A beta sheet with a helix alongside poses a mixed chemical problem for a binder. Its surface puts greasy side chains next to charged and polar ones, and a strand's backbone can offer hydrogen bonds of its own. A partner has to cover the nonpolar patches without stranding polar groups away from water.

The site here belongs to a DRBM domain-containing protein from Erysiphe, possibly one domain of a longer chain, and the binder is a 125-residue nanobody. Every structure and binding outcome below comes from a computer prediction, and none has been measured.

Target sequence: MAGKYEKKLDYLSLRQGWLQPMYVTKIKFSQYIVGVSYRGQSFISKEHPTHDLAREDAAFQAYKFYKS

Starting nanobody: QVQLVETGGGLVQAGGSLRLSCAASGRPISNYYIAWFRQAPGTEREFVALILPGGSTFYADSVKGRFVISRDNDKNMAYLQMNSLKSEDTAIYYCGAIRSPDGAFRLTAEIFDYWGQGTQVTVSS

Modelled complex:
Amino acid sequence: MAGKYEKKLDYLSLRQGWLQPMYVTKIKFSQYIVGVSYRGQSFISKEHPTHDLAREDAAFQAYKFYKS
Amino acid sequence: QVQLVETGGGLVQAGGSLRLSCAASGRPISNYYIAWFRQAPGTEREFVALILPGGSTFYADSVKGRFVISRDNDKNMAYLQMNSLKSEDTAIYYCGAIRSPDGAFRLTAEIFDYWGQGTQVTVSS
């Protein structure tokens, strides 16, 4: 299920005519880290106990950067 | 407190391979984020690859599938294996290090505390 900021990035991409974000998930030591590549920039989440939290963390960083 | 030295650069033909090494001293790098950045003339340092203390890796889109970052904590080394090299890969390659950044971040050169001197990679057509 796409989270709040993942959906906001998807909408921003459609509105601007940009390619959608690309997400990579890594799991180490029972923690999730997600990286998102978007518009030539990379955003790395903090370690989180769930995948959904890590994805939203990375998506929030990307959205904040491009929405501001 | 951490000194970094890059080696392994040189001249290579397009389609070729090189392996860069980043030798660290002063402190063990096992708890450090290690990244490779590159800089072509007239440009800012561009993110290439990142490896976390736990071994997770992330890549710039332009190198994904061609470059592999790795580390050997016992030898205090990090590496960048560069395959299928293209002329646009020509740059000075720098390794950078930081101990655990605060929270989530945008991957830019400004977050890294320690840098090596760089090693030149030149890819000829």
């Amino acid at each position: 299920m796409a989270g709040k900021y993942e959906k906001k990035l998807d909408y921003l991409s459609l509105r601007q005519g940009w390619l959608q974000p690309m997400y990579v998930t890594k799991i180490k030591f029972s923690q999730y880290i997600v990286g998102v590549s978007y518009r030539g920039q990379s955003f790395i989440s903090k370690e989180h106990p769930t995948h959904d939290l890590a994805r939203e963390d990375a998506a929030f960083q990307a959205y904040k950067f491009y929405k501001s | 407190q951490v000194q970094l030295v890059e080696t392994g650069g040189g001249l290579v033909q397009a389609g070729g391979s090189l392996r860069l090494s980043c030798a660290a001293s002063g402190r063990p790098i096992s708890n450090y984020y290690i990244a490779w950045f590159r800089q072509a003339p007239g440009t800012e340092r561009e993110f290439v690859a990142l490896i976390l203390p736990g071994g997770s890796t992330f890549y710039a889109d332009s190198v994904k599938g061609r470059f592999v970052i790795s580390r050997d904590n016992d030898k205090n080394m990090a590496y960048l294996q560069m395959n299928s090299l293209k002329s646009e890969d020509t740059a000075i390659y720098y390794c950078g290090a930081i101990r655990s950044p605060d929270g989530a971040f945008r991957l830019t050169a400004e977050i890294f505390d320690y840098w090596g001197q760089g090693t030149q990679v030149t890819v000829s057509s």

Residues are numbered sequentially along each chain, without an antibody numbering scheme. In the starting model, the nanobody's CDR2 loop rests on the target's sheet, around Lys26, Ile33 and Ile44. Its CDR3 loop runs along the target strand from Gln41 to Ile44 and reaches Gln61 and Phe65 in a helix. Each step modifies the best design so far.

## Step 1: G54D

The G54D variant, set against the starting design, is predicted to be a far weaker binder. Gly54 in CDR2 only grazes the target's Lys28 and Phe29, and with aspartate the model finds no reliable complex. A nearby lysine makes an acid look attractive, but the cost of stripping water from a carboxylate may outweigh any pairing.

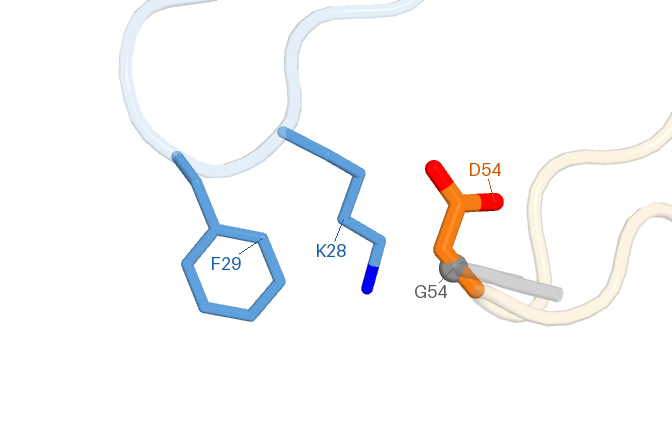
G54D beside the target's Lys28 and Phe29, with the old side chain gray, the new one orange and target residues blue. Dashes in these pictures mark polar contacts in a single prediction; the text counts only contacts that most of the models share.

## Step 2: N31G

N31G versus the starting design is roughly a tie in predicted binding. Neither asparagine nor glycine at this CDR1 position keeps steady contact with the target, so the amide appears dispensable. The starting design stays.

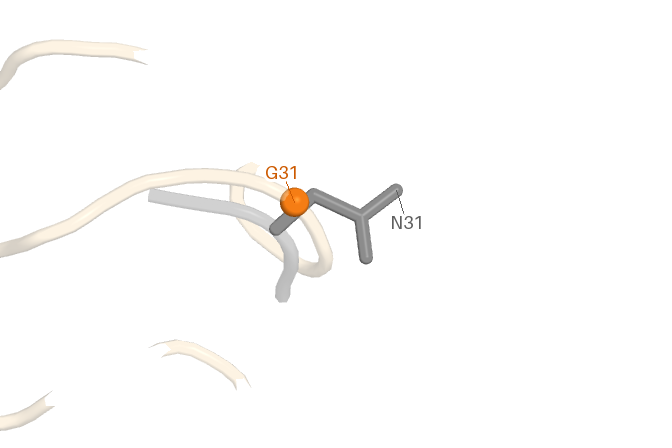
N31G, with no target residue near enough to draw.

## Step 3: L52Y + R106W + L107N

With L52Y + R106W + L107N, predicted binding weakens sharply. In the starting design, Leu52 rests on the target's Ile33, Arg106 hydrogen-bonds to Gln41 and lies against Phe43 and Phe65, and Leu107 touches Ser42 and Ile44. The variant has no dependable pose, and the blame cannot be divided among its replacements.

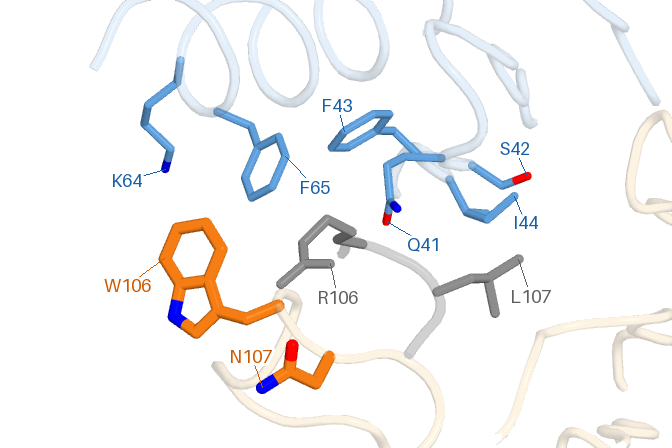
R106W + L107N, overlaid on the earlier pose, near target residues Gln41 to Ile44 and Phe65.

## Step 4: R106K

The R106K variant is a much weaker binder than the starting design in the prediction, with no convincing placement. Lysine keeps the positive charge but lacks arginine's flat guanidinium group, which can donate several hydrogen bonds and lie against aromatic rings. Beside the target's Gln41, Phe43 and Phe65, charge alone seems insufficient.

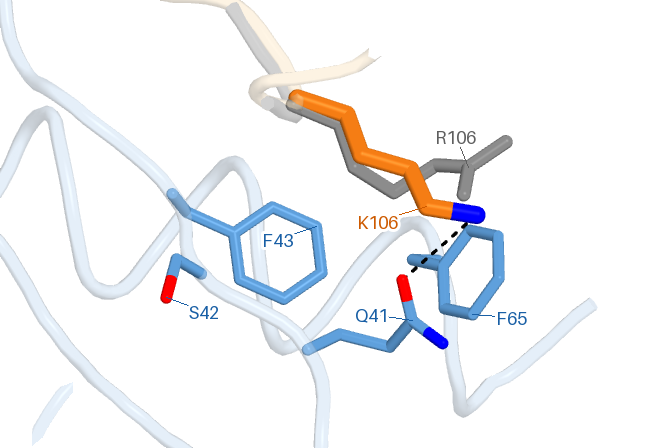
R106K with the target's Gln41, Phe43 and Phe65.

## Step 5: R106S

Between R106S and the starting design, the computed advantage goes heavily to the starting design. The variant's pose is uncertain. Serine can form hydrogen bonds, but is probably too short to reach the target's Gln41 while covering the phenylalanines.

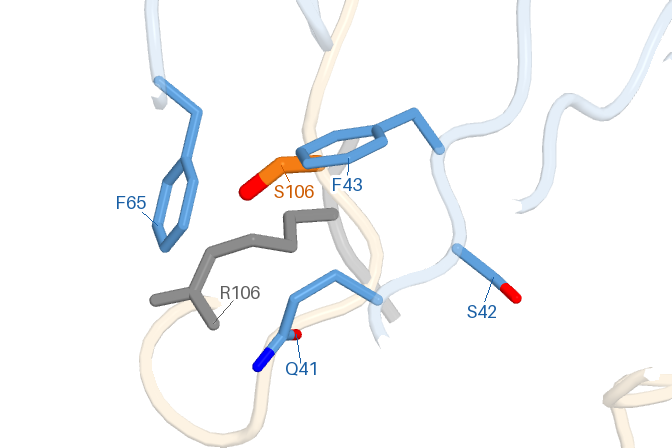
R106S near the target's Gln41, Phe43 and Phe65.

## Step 6: L107I

With L107I, predicted binding improves, making this the best design so far. Like leucine, Ile107 forms a backbone hydrogen bond with the target's Ser42 and touches Ser42 and Ile44. The unchanged contacts do not explain the gain. One possibility is that isoleucine, which branches at its beta carbon, favors the extended backbone needed to pair with a strand.

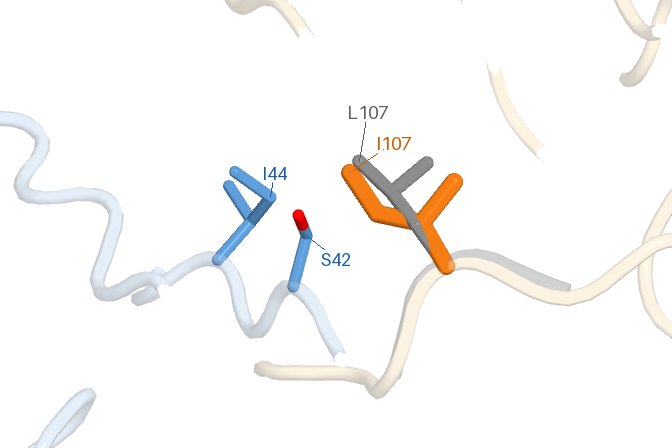
L107I beside the target's Ser42 and Ile44.

## Step 7: A104L

Set against the best design so far, the A104L variant is expected to bind far more weakly. Ala104 in CDR3 nestles between the target's loop residue Ser45 and helix residue Gln61. Leucine yields no reliable complex, suggesting that this polar corner has little room for a large greasy group.

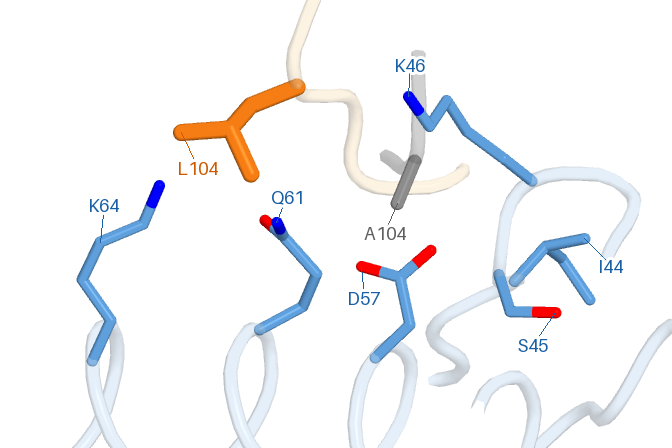
A104L, overlaid on the earlier pose, near the target's Ser45, Lys46, Asp57 and Gln61.

## Step 8: R106I

R106I versus the best design so far gives the latter a large predicted advantage, and the variant finds no settled position. Isoleucine might suit the target's phenylalanines, but it has neither arginine's reach nor a side-chain donor for Gln41.

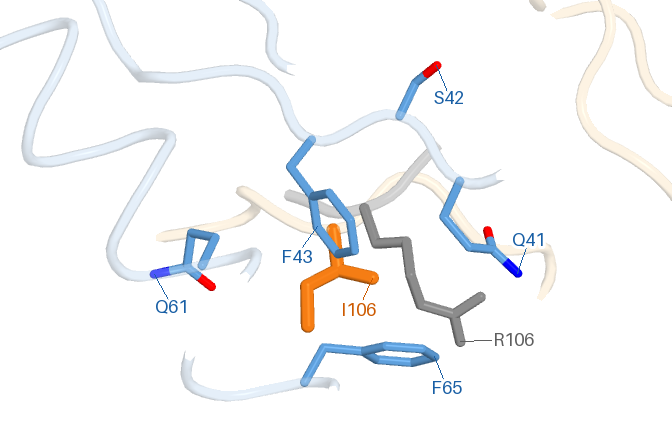
R106I with the target's Gln41, Phe43 and Phe65.

## Step 9: I107S

With I107S, modelled binding weakens greatly and the pose becomes doubtful. Serine's backbone could still bond to the target's Ser42, so the likely losses are nonpolar contact with Ile44 and isoleucine's preference for a strand shape.

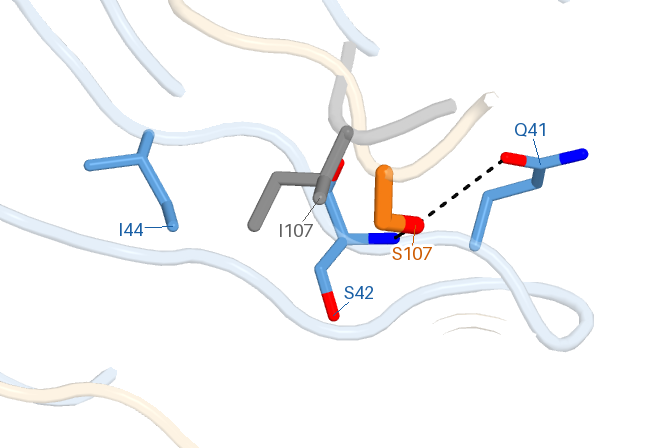
I107S beside the target's Ser42 and Ile44.

## Step 10: S56Y + F58V + R106L

The S56Y + F58V + R106L variant is predicted to be a far weaker binder than the best design so far, with no trustworthy pose. In CDR2, Ser56 touches the target's Lys26, while Phe58 spreads across Lys26, Ile33, Gly35 and Ile44. Valine would cover less of that patch, but losing Arg106 could account for the result by itself.

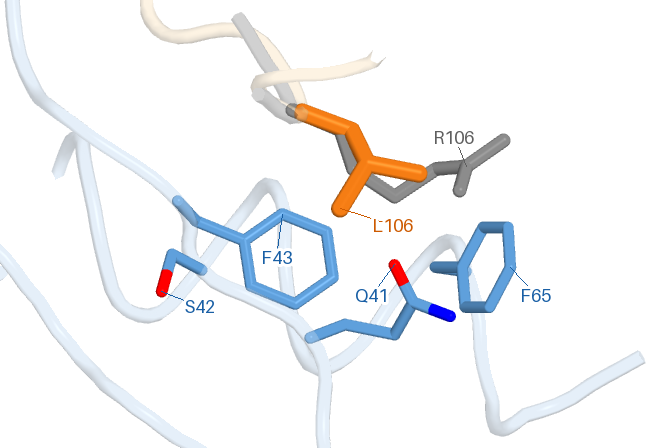
R106L near the target's Gln41, Phe43 and Phe65.

## Step 11: I107V

In I107V versus the best design so far, the predicted advantage goes to the variant, which is carried forward. Val107 keeps the backbone bond to the target's Ser42 and the contacts with Ser42 and Ile44. Valine is also nonpolar and beta-branched, and may fit more neatly with one carbon fewer, though the contacts alone show no reason.

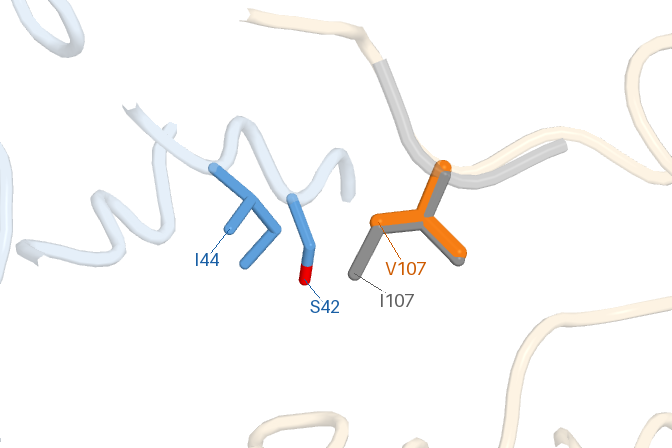
I107V beside the target's Ser42 and Ile44.

## Step 12: A104S + F105L + R106K

With A104S + F105L + R106K, computed binding falls steeply, leaving no clear complex. Phe105 lies against the target's Ile44 and bonds to it backbone to backbone. Leucine could in principle do both, and serine is only a little larger than Ala104, but neither can be judged while Arg106 is also replaced.

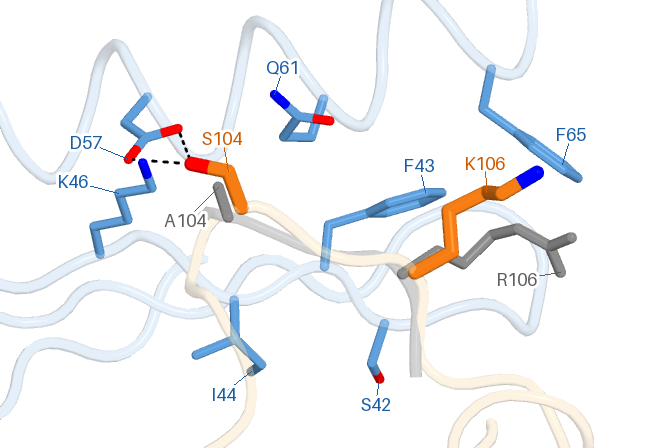
A104S + R106K near the target's Phe43, Ile44, Gln61 and Phe65.

## Step 13: R106K

The R106K variant, now made with Val107 in place, is predicted to bind far more weakly than the best design so far. This time it has a pose, in which lysine hydrogen-bonds to the target's Gln41 and touches Phe43 and Phe65, just as arginine does. Those contacts do not explain the loss, though a compact amine may engage the same partners less well than a broad guanidinium.

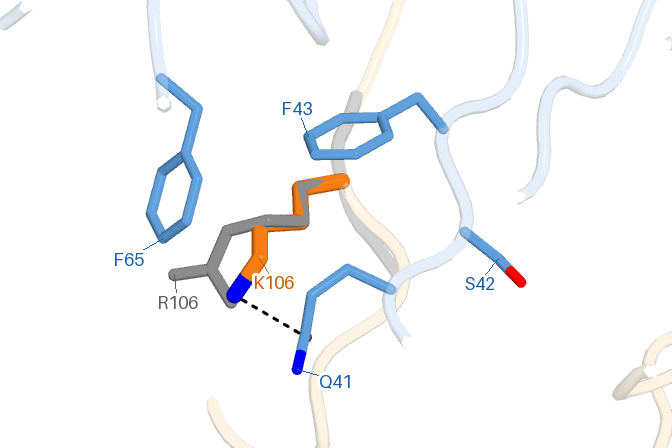
R106K beside the target's Gln41, Phe43 and Phe65.

## Step 14: L50M + A104G + R106G

For L50M + A104G + R106G versus the best design so far, the prediction strongly favors the existing design. The variant cannot be placed reliably. Methionine alters the CDR2 contact with the target's Ile44, while the glycines remove side chains facing the helix and probably loosen CDR3. Their separate effects are unknown.

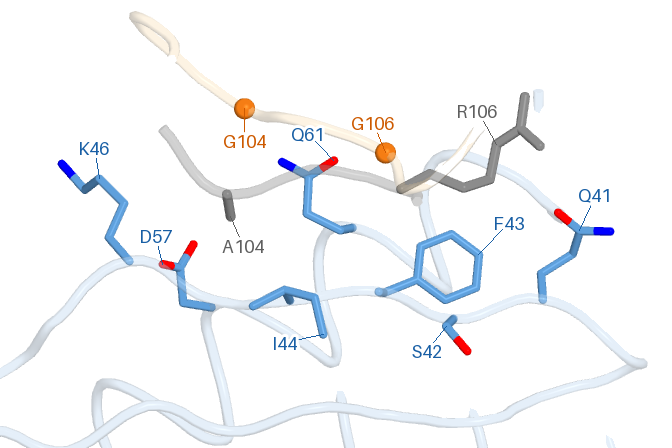
A104G + R106G, overlaid on the earlier pose, near the target's Gln41, Phe43 and Gln61.

## Step 15: S56D + Y59F + R106K

With S56D + Y59F + R106K, predicted binding weakens markedly. Asp56 touches the target's Lys26 as serine did, with no salt bridge evident. Tyr59 brushes the target's Ser37 and Ser42, and Phe59 only Ser37. Lys106 again keeps arginine's partners, and the CDR2 replacements do not rescue it.

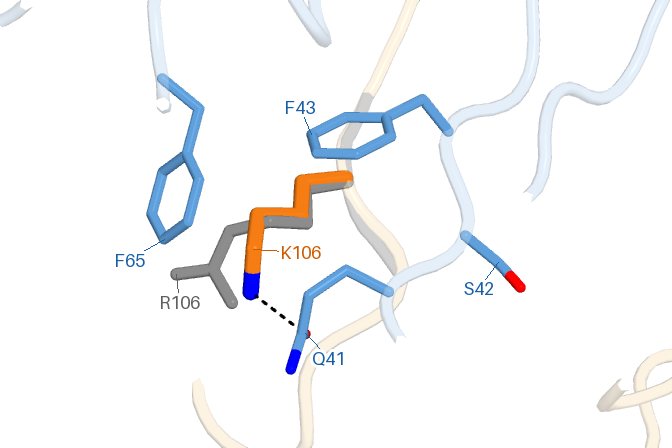
R106K with the target's Gln41, Ser42, Phe43 and Phe65.

## Step 16: G54L

The G54L variant is, by prediction, about equivalent to the best design so far, and is not kept. Where glycine just skims the target's Lys28, Leu54 makes a backbone hydrogen bond to it and rests on Phe29. Extra contacts bring no clear gain here. Since leucine fits, aspartate's earlier result probably reflects charge more than size.

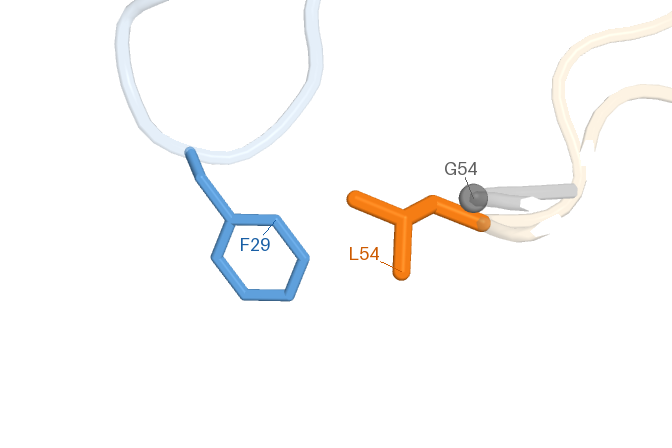
G54L beside the target's Phe29.

## Step 17: R106Y

R106Y versus the best design so far leaves the variant far behind in predicted binding, without a credible pose. Tyrosine offers a ring for the target's phenylalanines and a hydroxyl for Gln41, but its rigid, uncharged side chain apparently cannot stand in for arginine.

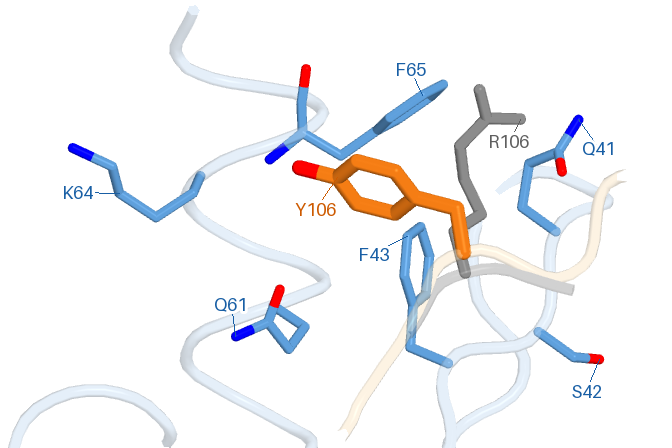
R106Y near the target's Gln41, Phe43, Lys64 and Phe65.

## Step 18: F58W + Y59F + A104T

With F58W + Y59F + A104T, expected binding drops sharply and no firm pose emerges, even with Arg106 intact. Tryptophan may crowd the patch around the target's Gly35, or threonine the space by Ser45 and Gln61. Phe59 alters only a glancing contact, but no replacement can be singled out.

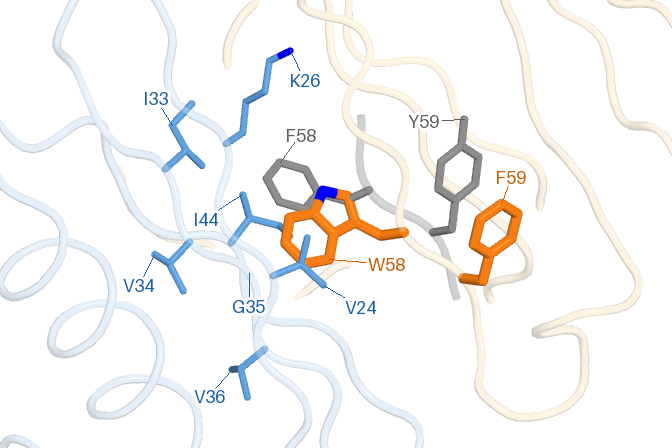
F58W + Y59F near the target's Lys26, Ile33, Gly35 and Ile44.

## Step 19: T57S + T108S + D113S

The T57S + T108S + D113S variant is predicted to be a stronger binder than the best design so far, and replaces it. CDR2 position 57 only grazes the target's Lys26 before and after, and CDR3 positions 108 and 113 make no lasting contact. The contacts offer no explanation. The loops' own shape may be involved, and the credit belongs to the set.

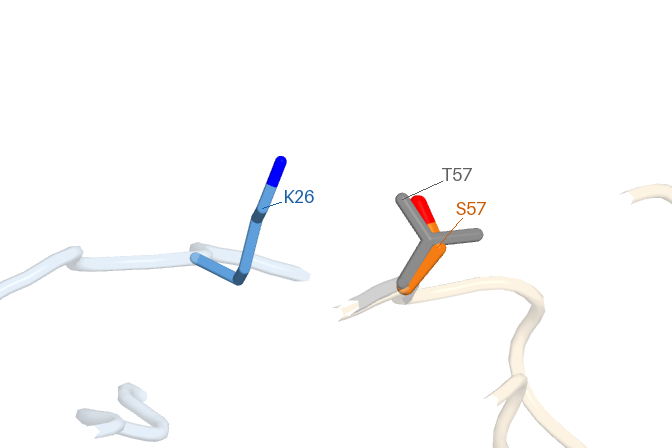
T57S beside the target's Lys26.

## What this target wants

The best design overall carries T57S + L107V + T108S + D113S and is predicted to bind far better than the start.

Final nanobody: QVQLVETGGGLVQAGGSLRLSCAASGRPISNYYIAWFRQAPGTEREFVALILPGGSSFYADSVKGRFVISRDNDKNMAYLQMNSLKSEDTAIYYCGAIRSPDGAFRVSAEIFSYWGQGTQVTVSS

Its confidently modelled interface also involves the framework, with the binder's Phe47 against the target's Ser42 and the binder's Asp61 hydrogen-bonded to the target's Ser37.

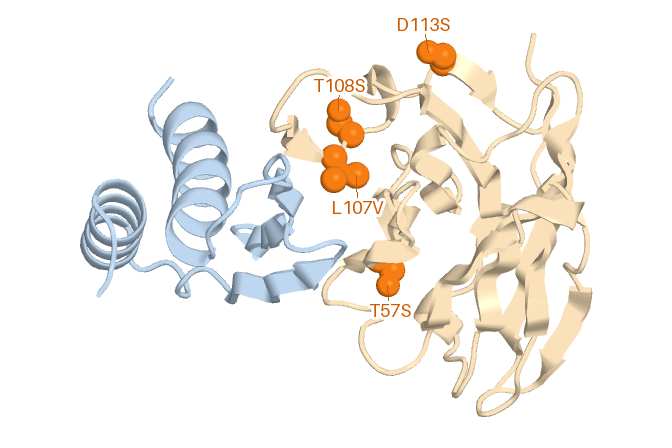
The final complex, with the target pale blue, the binder pale orange and side chains that differ from the start as orange spheres.

The predictions favor a CDR3 that pairs with the target's strand, through backbone bonds from Phe105 to Ile44 and from Val107 to Ser42. Binder position 107 does best with a nonpolar, beta-branched side chain, valine ahead of isoleucine and both ahead of leucine. Position 106 calls for arginine, bridging the target's Gln41, Phe43 and Phe65, and position 104 appears to suit the small alanine.

In CDR2, Leu50, Leu52 and Phe58 cover the target's Ile33 and Ile44. Keeping them nonpolar is the cautious choice, although none is tested alone. The predictions argue against an acid at binder position 54, a bulky residue at 104, a small polar one at 107 and every substitute tried for Arg106, even lysine.